A phenylalanine on a helix of the target, a DUF3037 domain-containing protein from Burkholderiales, offered its ring to the binder as the most distinctive feature of a site made largely of helices and loops. The binder was a helical miniprotein of 91 residues. All structures and binding effects described here were computed, not observed.

Target sequence: MTALPESSLRYDYAIVRVVPRVERGEFMNVGVIVLCGPANFLACSFEYNRDRLRALDPQLDMDMLDNSLNAFRSACVKGDNSNSRSLRNVFDFLVATRSAVLQVSPVHSGFSRQIDTVVESLMARFVRLP

Starting binder: SLEEAFERLKGLVRGMYLSSRRGDDEASREYTRRGIAEYKRINREAVTREYREEHGREPTEEEFERAARKKSSEFLRRLMEVFREVLEELR

Folding the sequences together gives this model.
């Protein structure tokens, strides 16, 4: 790997997945969660194609899925303006959560000079089809 | 009880935020770890209790997982309310 062109902030991220049956090892990526402590940045984004999800799991309760995703969104709202360190703790809770058909990937890291573009970049790379 | 368990969870989340504010990373990580464990325990107990009440027996692990899927958004919503409540207390 070549050196990055920008002097940049390290961020951590995880991919949010729909996993209908854990034992089958099948899943579809539906979102990302991103933490950058130095930038006081915790954000997420979710997007899925209903036809692809129905093909993966014909019996998936879409309302339940949307409610679970909305709960993740609400957790990514900054709540403690005096303490950006708490964002790491919220991130750790979110990535440890296993509920319904949702699971979270292992945590990965990256670097960015423009942290506000990272969510969209990861969505394009890991969640949206080309 | 379920409410007593959520009060314990709330206490752990409070400890998490307070230790984080004072810069005590070791304590903050410990409160977070304990909080995650407590949240998982609450979920399992609540799902198992409801299953027992409906079916008159303990669920298998597969039956537990299926039942847990049905309640997952409710538990996540409740967790988010715990975070919100603690932050309001500490404002």
């Amino acid at each position: 790997m070549t050196a990055l062109p920008e002097s940049s902030l390290r961020y951590d991220y995880a991919i949010v997945r729909v996993v209908p049956r854990v034992e089958r090892g099948e899943f579809m990526n539906v979102g990302v969660i991103v933490l950058c402590g130095p930038a006081n940045f915790l954000a997420c984004s979710f997007e899925y194609n209903r036809d692809r999800l129905r093909a993966l799991d014909p019996q998936l309760d879409m309302d339940m899925l949307d409610n679970s995703l909305n709960a993740f969104r609400s957790a990514c709202v900054k709540g403690d303006n005096s303490n950006s360190r708490s964002l790491r703790n919220v991130f750790d809770f979110l990535v440890a959560t296993r509920s319904a058909v949702l699971q979270v990937s292992p945590v990965h890291s990256g670097f960015s000079r423009q942290i506000d573009t990272v969510v969209e970049s990861l969505m394009a790379r890991f969640v949206r089809l080309p | 009880s379920l409410e007593e368990a959520f009060e314990r969870l709330k206490g752990l989340v409070r400890g998490m935020y307070l230790s984080s504010r004072r810069g005590d990373d070791e304590a903050s990580r410990e409160y977070t770890r304990r909080g995650i464990a407590e949240y998982k325990r609450i979920n399992r107990e609540a799902v198992t209790r409801e299953y027992r009440e409906e079916h008159g027996r303990e669920p298998t692990e597969e039956e537990f997982e299926r039942a847990a899927r049905k309640k997952s958004s409710e538990f996540l919503r409740r967790l988010m309310e715990v975070f919100r409540e603690v932050l309001e207390e500490l404002r």

That phenylalanine, F93, lay against binder residues M16, T32, I36, L79 and F83, drawn from all three helices. Each design below made substitutions in the parent, meaning the best binder up to that point, and was compared with it.

## Design 1: arginine 21

R21->I replaced an arginine in helix 1 that formed a salt bridge with target D80. Predicted binding was essentially unchanged, and the parent was kept. The isoleucine only grazed target N83, and binder S20 lost its hydrogen bond to that residue. The salt bridge apparently contributed little, as is common where water competes for the charges.

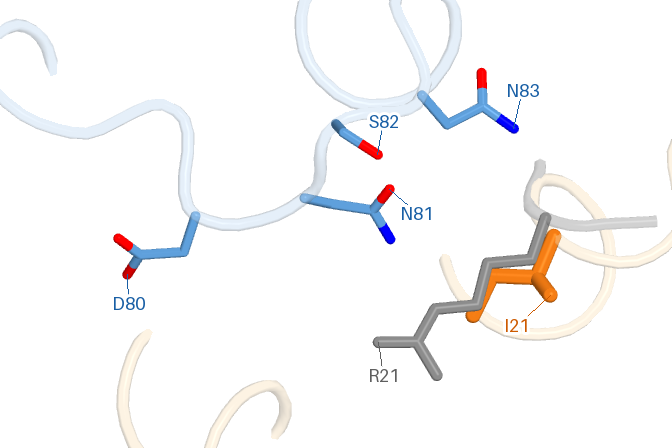
R21->I is shown beside target D80 and N83, with the old side chain gray, the new one orange and the target's residues blue. These views use one predicted model apiece and draw its polar contacts as dashes; the text follows the consensus of the predictions, so the two can differ.

## Design 2: positions 17, 20 and 69

Before Y17->F + S20->G + R69->W, the tyrosine rested on target S86, and the serine hydrogen-bonded to target N83 and the S86 backbone. The arginine, in helix 3, lay against target A100 and V101 and bonded to the backbone of target P20.

The predicted effect was positive, and this design became the parent. F17 stayed on S86, G20 gave up the serine's bonds, and W69 spread across target M64, L65, S68, V101 and L102. Covering that mostly nonpolar patch may have helped, but the gain belonged to the three substitutions together.

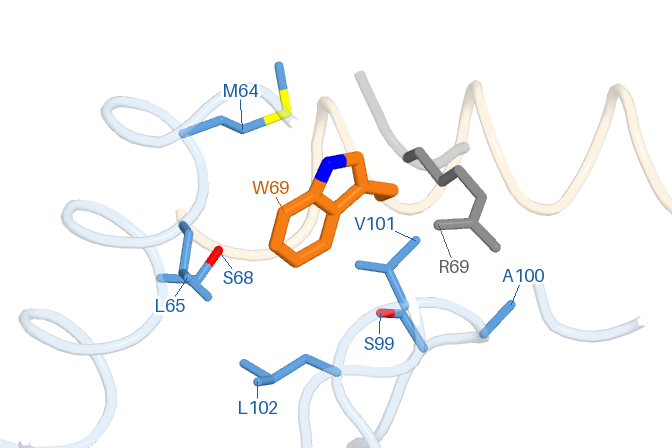
R69->W is shown with target M64, L65, S68, V101 and L102.

## Design 3: positions 25, 70 and 77

D25->Y + K70->L + R77->N removed three charges. In the parent, D25 lightly touched target R85, K70 lay on target M64, and R77 brushed target N67. The design scored below the parent and was dropped. Y25 settled against R85, while L70 and N77 hardly reached the target. Losing an acid near R85, or the long lysine chain over M64, could have been responsible.

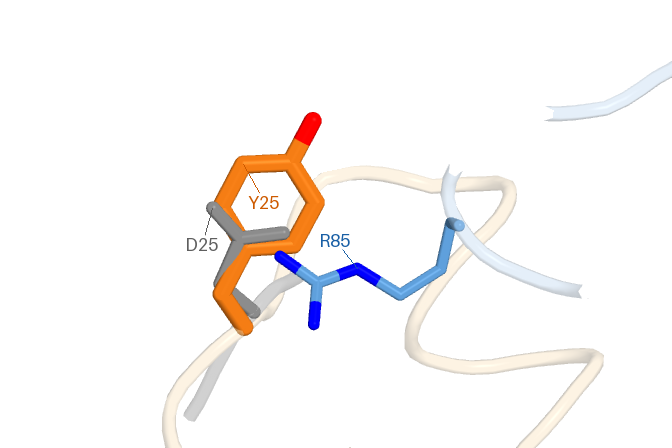
D25->Y is shown next to target R85.

## Design 4: methionine 80

M80->A shortened a helix 3 side chain that leaned on target A75. Predicted binding was greatly improved, and the substitution was carried forward.

The alanine fitted against both S74 and A75 of the target. New contacts also appeared farther away: binder F17 reached target V90, Y39 reached target F93, and W69 traded target L102 for L60. The methionine had probably been too bulky for this spot, whereas a methyl group allowed the two helices to nest.

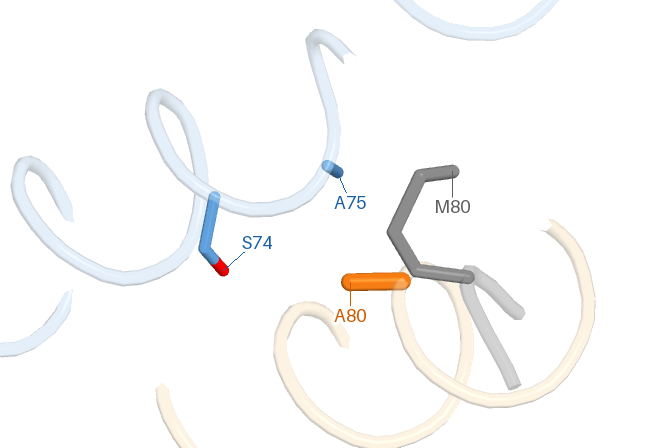
M80->A is shown facing target S74 and A75.

## Design 5: positions 76, 79 and 80

L76->K + L79->F + A80->G altered the middle of helix 3, where L76 contacted target A71 and F72, L79 contacted target F93, and A80 contacted target S74 and A75. The result was far inferior by the score and was discarded.

K76 lay along target S68 and F72, F79 touched F93 and T97, and G80 made almost no contact. A charge beside a nonpolar surface and a helix-weakening glycine were both plausible liabilities, though their effects could not be separated.

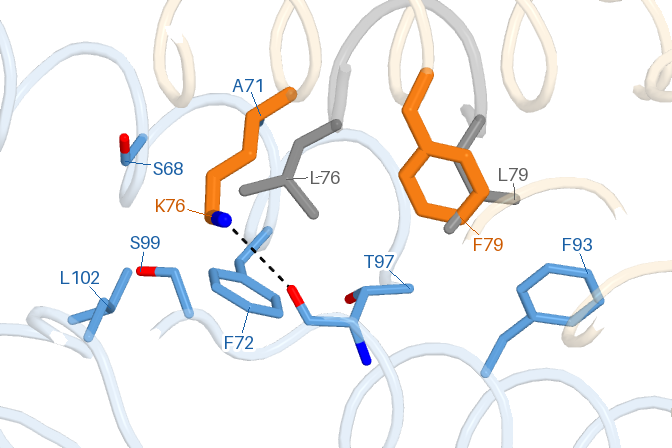
L76->K + L79->F is shown with target S68, A71, F72, F93 and T97.

## Design 6: phenylalanine 17

F17->T exchanged the ring resting on target S86 and V90 for a small polar side chain. The predicted effect was negative, so the phenylalanine stayed. T17 made no lasting contact, presumably because it was too short, and a renewed salt bridge between binder R21 and target D80 did not compensate.

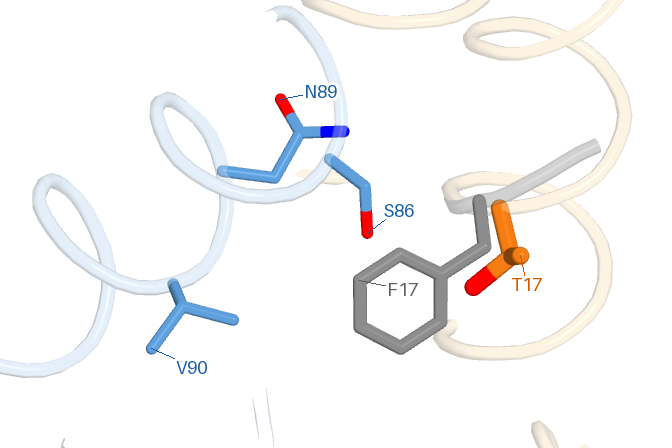
F17->T is shown near target S86, N89 and V90.

## Design 7: serine 28

S28->H enlarged a helix 2 residue that hydrogen-bonded to target N89. It scored far below the parent and was not kept. The histidine preserved the bond and also pressed on N89, but over in helix 3, binder S73 lost its contacts with target S68. The larger side chain may have shifted the binder's seating, at a cost that the local contacts did not reveal.

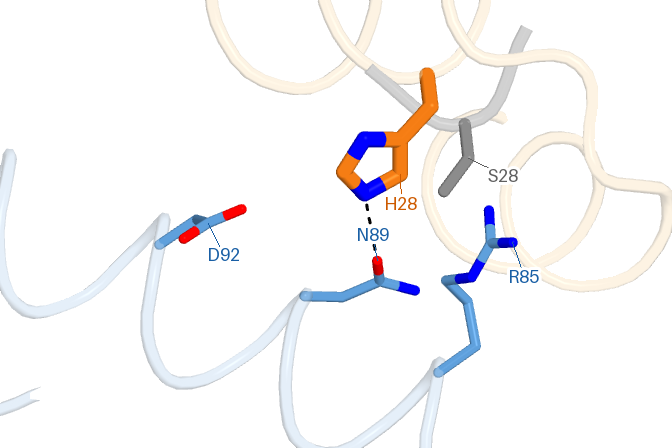
S28->H is shown with target R85, N89 and D92.

## Design 8: positions 36, 76 and 80

I36->Y + L76->T + A80->L changed the isoleucine lying on target F93 and A96, the leucine on target A71 and F72, and the alanine on target S74 and A75. Predicted binding was sharply reduced, and the parent stood.

Y36 bonded to the backbone of target A96 and R98 but left F93, as did binder Y39. T76 no longer reached F72, and L80 brought bulk back against A75. New hydrogen bonds seemed a poor exchange for the close nonpolar fit.

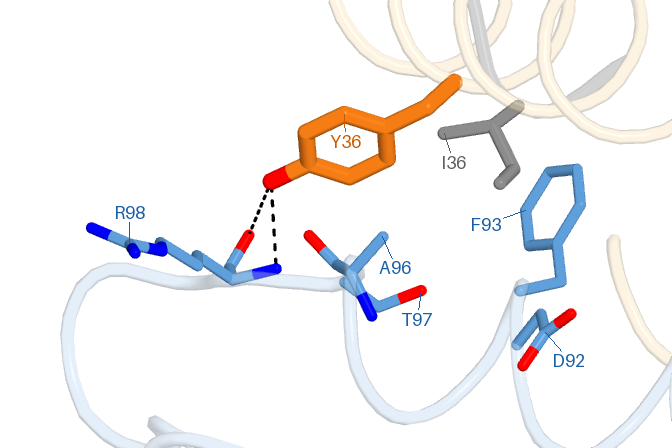
I36->Y is shown with target F93, A96, T97 and R98.

## Design 9: positions 17, 40 and 69

Ahead of F17->Y + K40->A + W69->Y, the phenylalanine touched target S86 and V90, the lysine bonded to the backbone of target A96, and the tryptophan covered target L60, M64, L65 and V101. The combination was expected to hurt and was set aside.

Y17 exchanged V90 for target D80, A40 lost steady contact, and Y69 gave up L65 while bonding to the backbone of target D61. Any of these losses might have accounted for the decline.

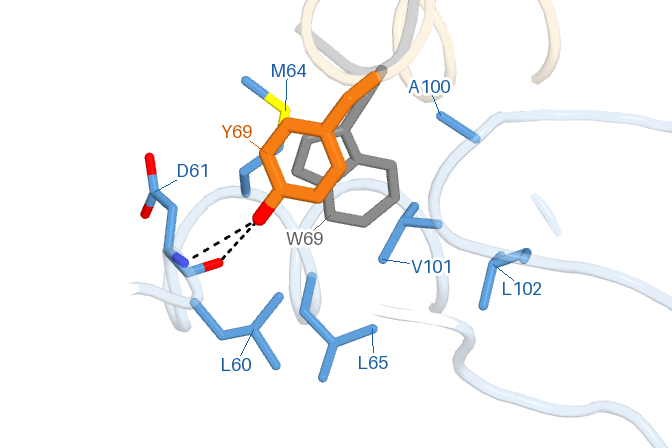
W69->Y is shown with target L60, D61, M64, L65 and V101.

## Design 10: positions 36, 76 and 80 again

I36->Y + L76->E + A80->I replaced the residues facing target F93 and A96, A71 and F72, and S74 and A75, respectively. The predicted effect was strongly negative, and the design was abandoned. The binder could not be placed with confidence, so no new contacts could be assigned. An acid facing F72 and a branched side chain crowding A75 were reasonable suspects.

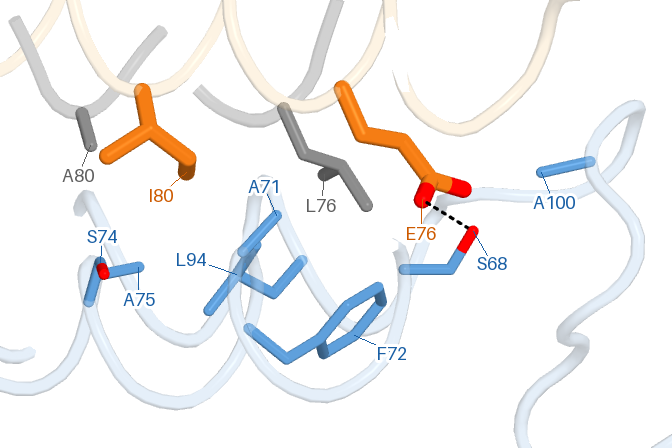
L76->E + A80->I is shown with target A71, F72, S74 and A75.

## Design 11: arginine 84

R84->P removed a helix 3 arginine that hydrogen-bonded to the backbone of target S74. The design was inferior by the score, and the arginine remained. P84 touched target K78 instead. Proline could not supply the lost bond and, lacking an amide hydrogen, may also have disturbed its own helix.

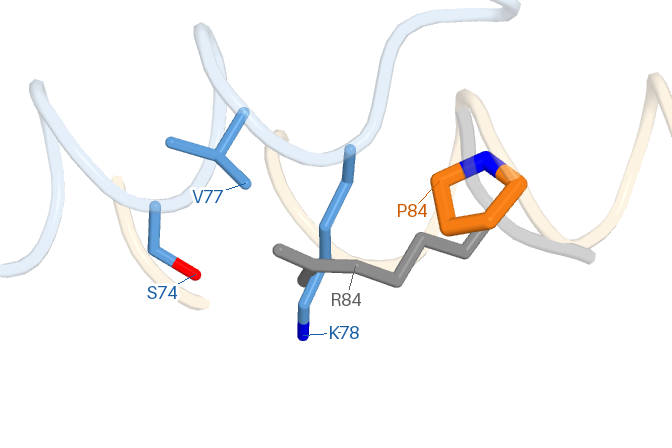
R84->P is shown beside target S74, V77 and K78.

## Design 12: phenylalanine 17 again

F17->M put a flexible nonpolar chain where the ring met target S86 and V90. Predicted binding was reduced, and the parent was retained. The methionine merely skimmed both residues. Together with the threonine result, this suggested that the position benefited from a broad, rigid ring and that nonpolar character alone was insufficient.

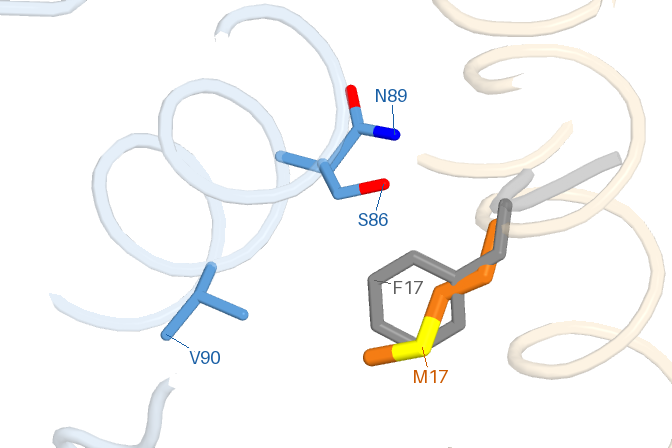
F17->M is shown near target S86, N89 and V90.

## Design 13: serine 72

S72->H enlarged a helix 3 residue that hydrogen-bonded to target S68. It scored above the parent and took its place. The histidine kept that bond and added packing against target S99 and L102, while binder W69 moved from target L60 back to L102. The ring probably filled space that serine had left empty. The same exchange had fared very differently at position 28, where there may have been no such room.

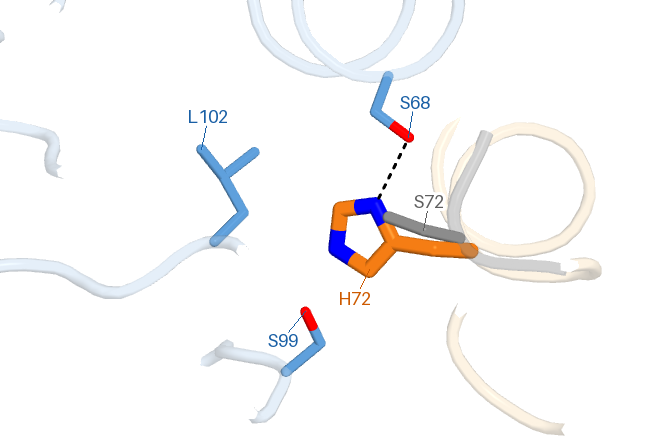
S72->H is shown with target S68, S99 and L102.

## Design 14: lysine 40

K40->Y replaced the helix 2 lysine bonded to the backbone of target A96. The design scored about level with the parent and was not adopted. The tyrosine bonded to the backbones of A96 and R98 and lay against T97. These additions brought no clear benefit, perhaps because backbone groups in this region were equally well served by water.

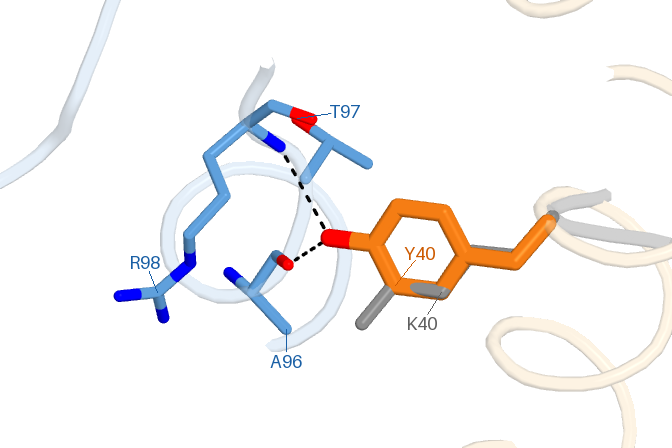
K40->Y is shown with target A96, T97 and R98.

## Design 15: glutamate 65

E65->K reversed the charge of a helix 3 residue resting on target A100. The predicted effect was neutral, so the glutamate was kept. The lysine also rested on A100, which suggested that this contact depended on the carbon portion of the side chain and little on its charge.

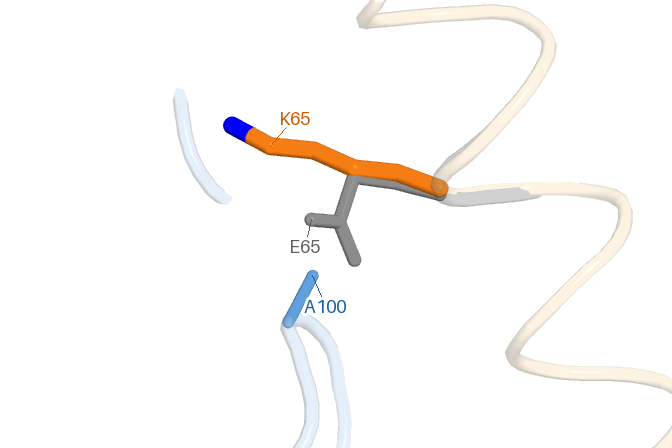
E65->K is shown next to target A100.

## Design 16: tryptophan 69

W69->E put an acid in place of the ring covering target M64, L65, S68, V101 and L102. Predicted binding was about the same, and W69 stayed. The glutamate hydrogen-bonded to target S99 and the backbones of A100 and V101, while still touching V101. Polar bonds to this loop apparently offset the lost packing, a caution against crediting tryptophan alone for the gain in design 2.

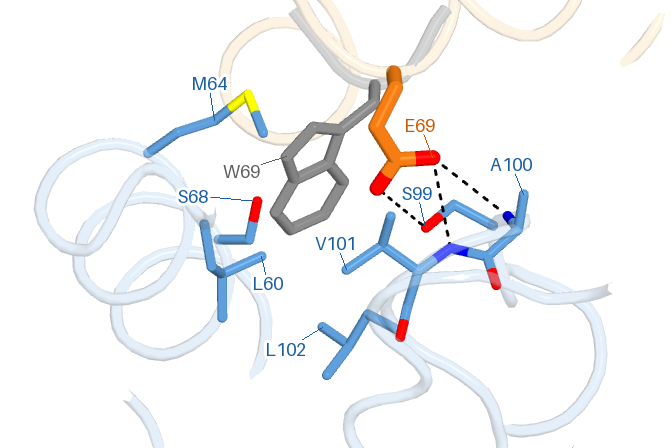
W69->E is shown with target M64, S68, S99, A100, V101 and L102.

## Design 17: positions 20, 23 and 70

G20->D + G23->W + K70->W replaced two glycines, in helix 1 and the following loop, that lay just within reach of target R85, along with the lysine on target M64. G20 also brushed target N83. The set was expected to hurt considerably and was not carried forward.

D20 bonded to N83 and S86, W23 lay on R85, and W70 stayed on M64. Elsewhere, binder Y39, K40 and W69 lost contacts with target F93, A96 and S68, respectively. Added bulk may have displaced the binder, or the turn may have needed glycine's flexibility.

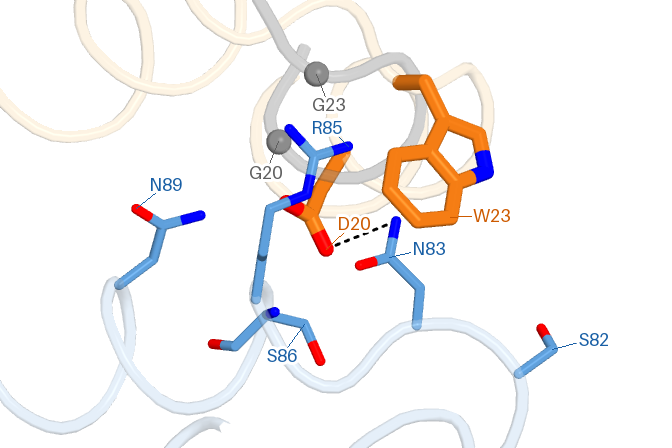
G20->D + G23->W is shown with target N83, R85 and S86.

## Design 18: phenylalanine 83

F83->L trimmed a helix 3 ring that contacted target V77, V90 and F93. Predicted binding was little changed, and the parent was kept. The leucine only grazed target A75 and V90. The contacts did not explain why so much packing could be lost so cheaply.

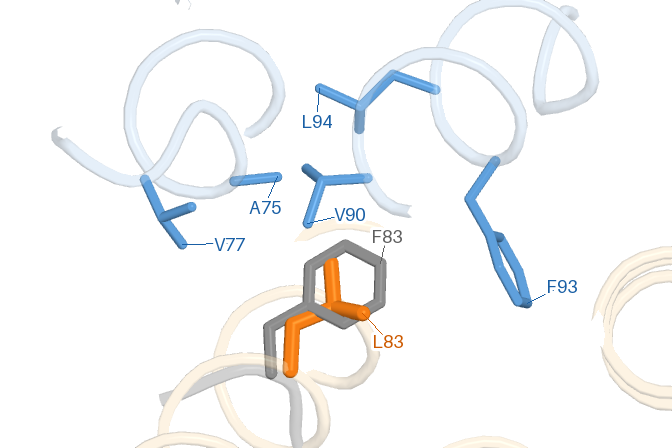
F83->L is shown with target A75, V77, V90 and F93.

## What the predictions favored

The best binder was design 13, which carried Y17->F + S20->G + R69->W + M80->A + S72->H. It scored far above the starting binder, and its interface was predicted with confidence.

Final binder: SLEEAFERLKGLVRGMFLSGRRGDDEASREYTRRGIAEYKRINREAVTREYREEHGREPTEEEFERAAWKKHSEFLRRLAEVFREVLEELR

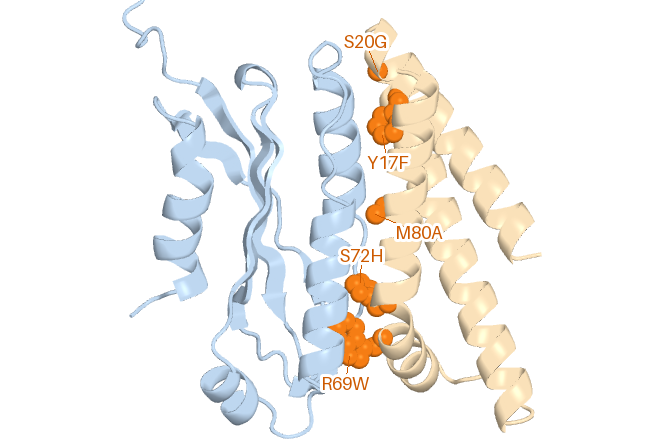
The whole final complex is shown with the target pale blue, the binder pale orange and the side chains that differ from the start as orange spheres.

The predictions favored a close nonpolar fit, with binder M16, I36, Y39 and L79 around target F93 and L76 against target A71, F72 and A75, although positions 36, 76 and 79 were varied only in combinations. Single substitutions gave firmer guidance: alanine at 80 opposite target S74 and A75, phenylalanine at 17 over target S86 and V90, a small serine at 28 beside target N89, and histidine at 72 to bond with target S68 while reaching S99 and L102. Arginine was preferred to proline at 84. Position 69 accepted either a large ring or an acid bonding to the nearby loop, and positions 21, 40, 65 and 83 each tolerated the replacement tried alone.

The predictions disfavored bulk at 28 and 80, proline within helix 3, and combinations that put charged or polar residues at 76 or filled in the glycines at 20 and 23. Added contacts were not enough by themselves, and the modelled gains were best explained by side chains sized to the space the target offered.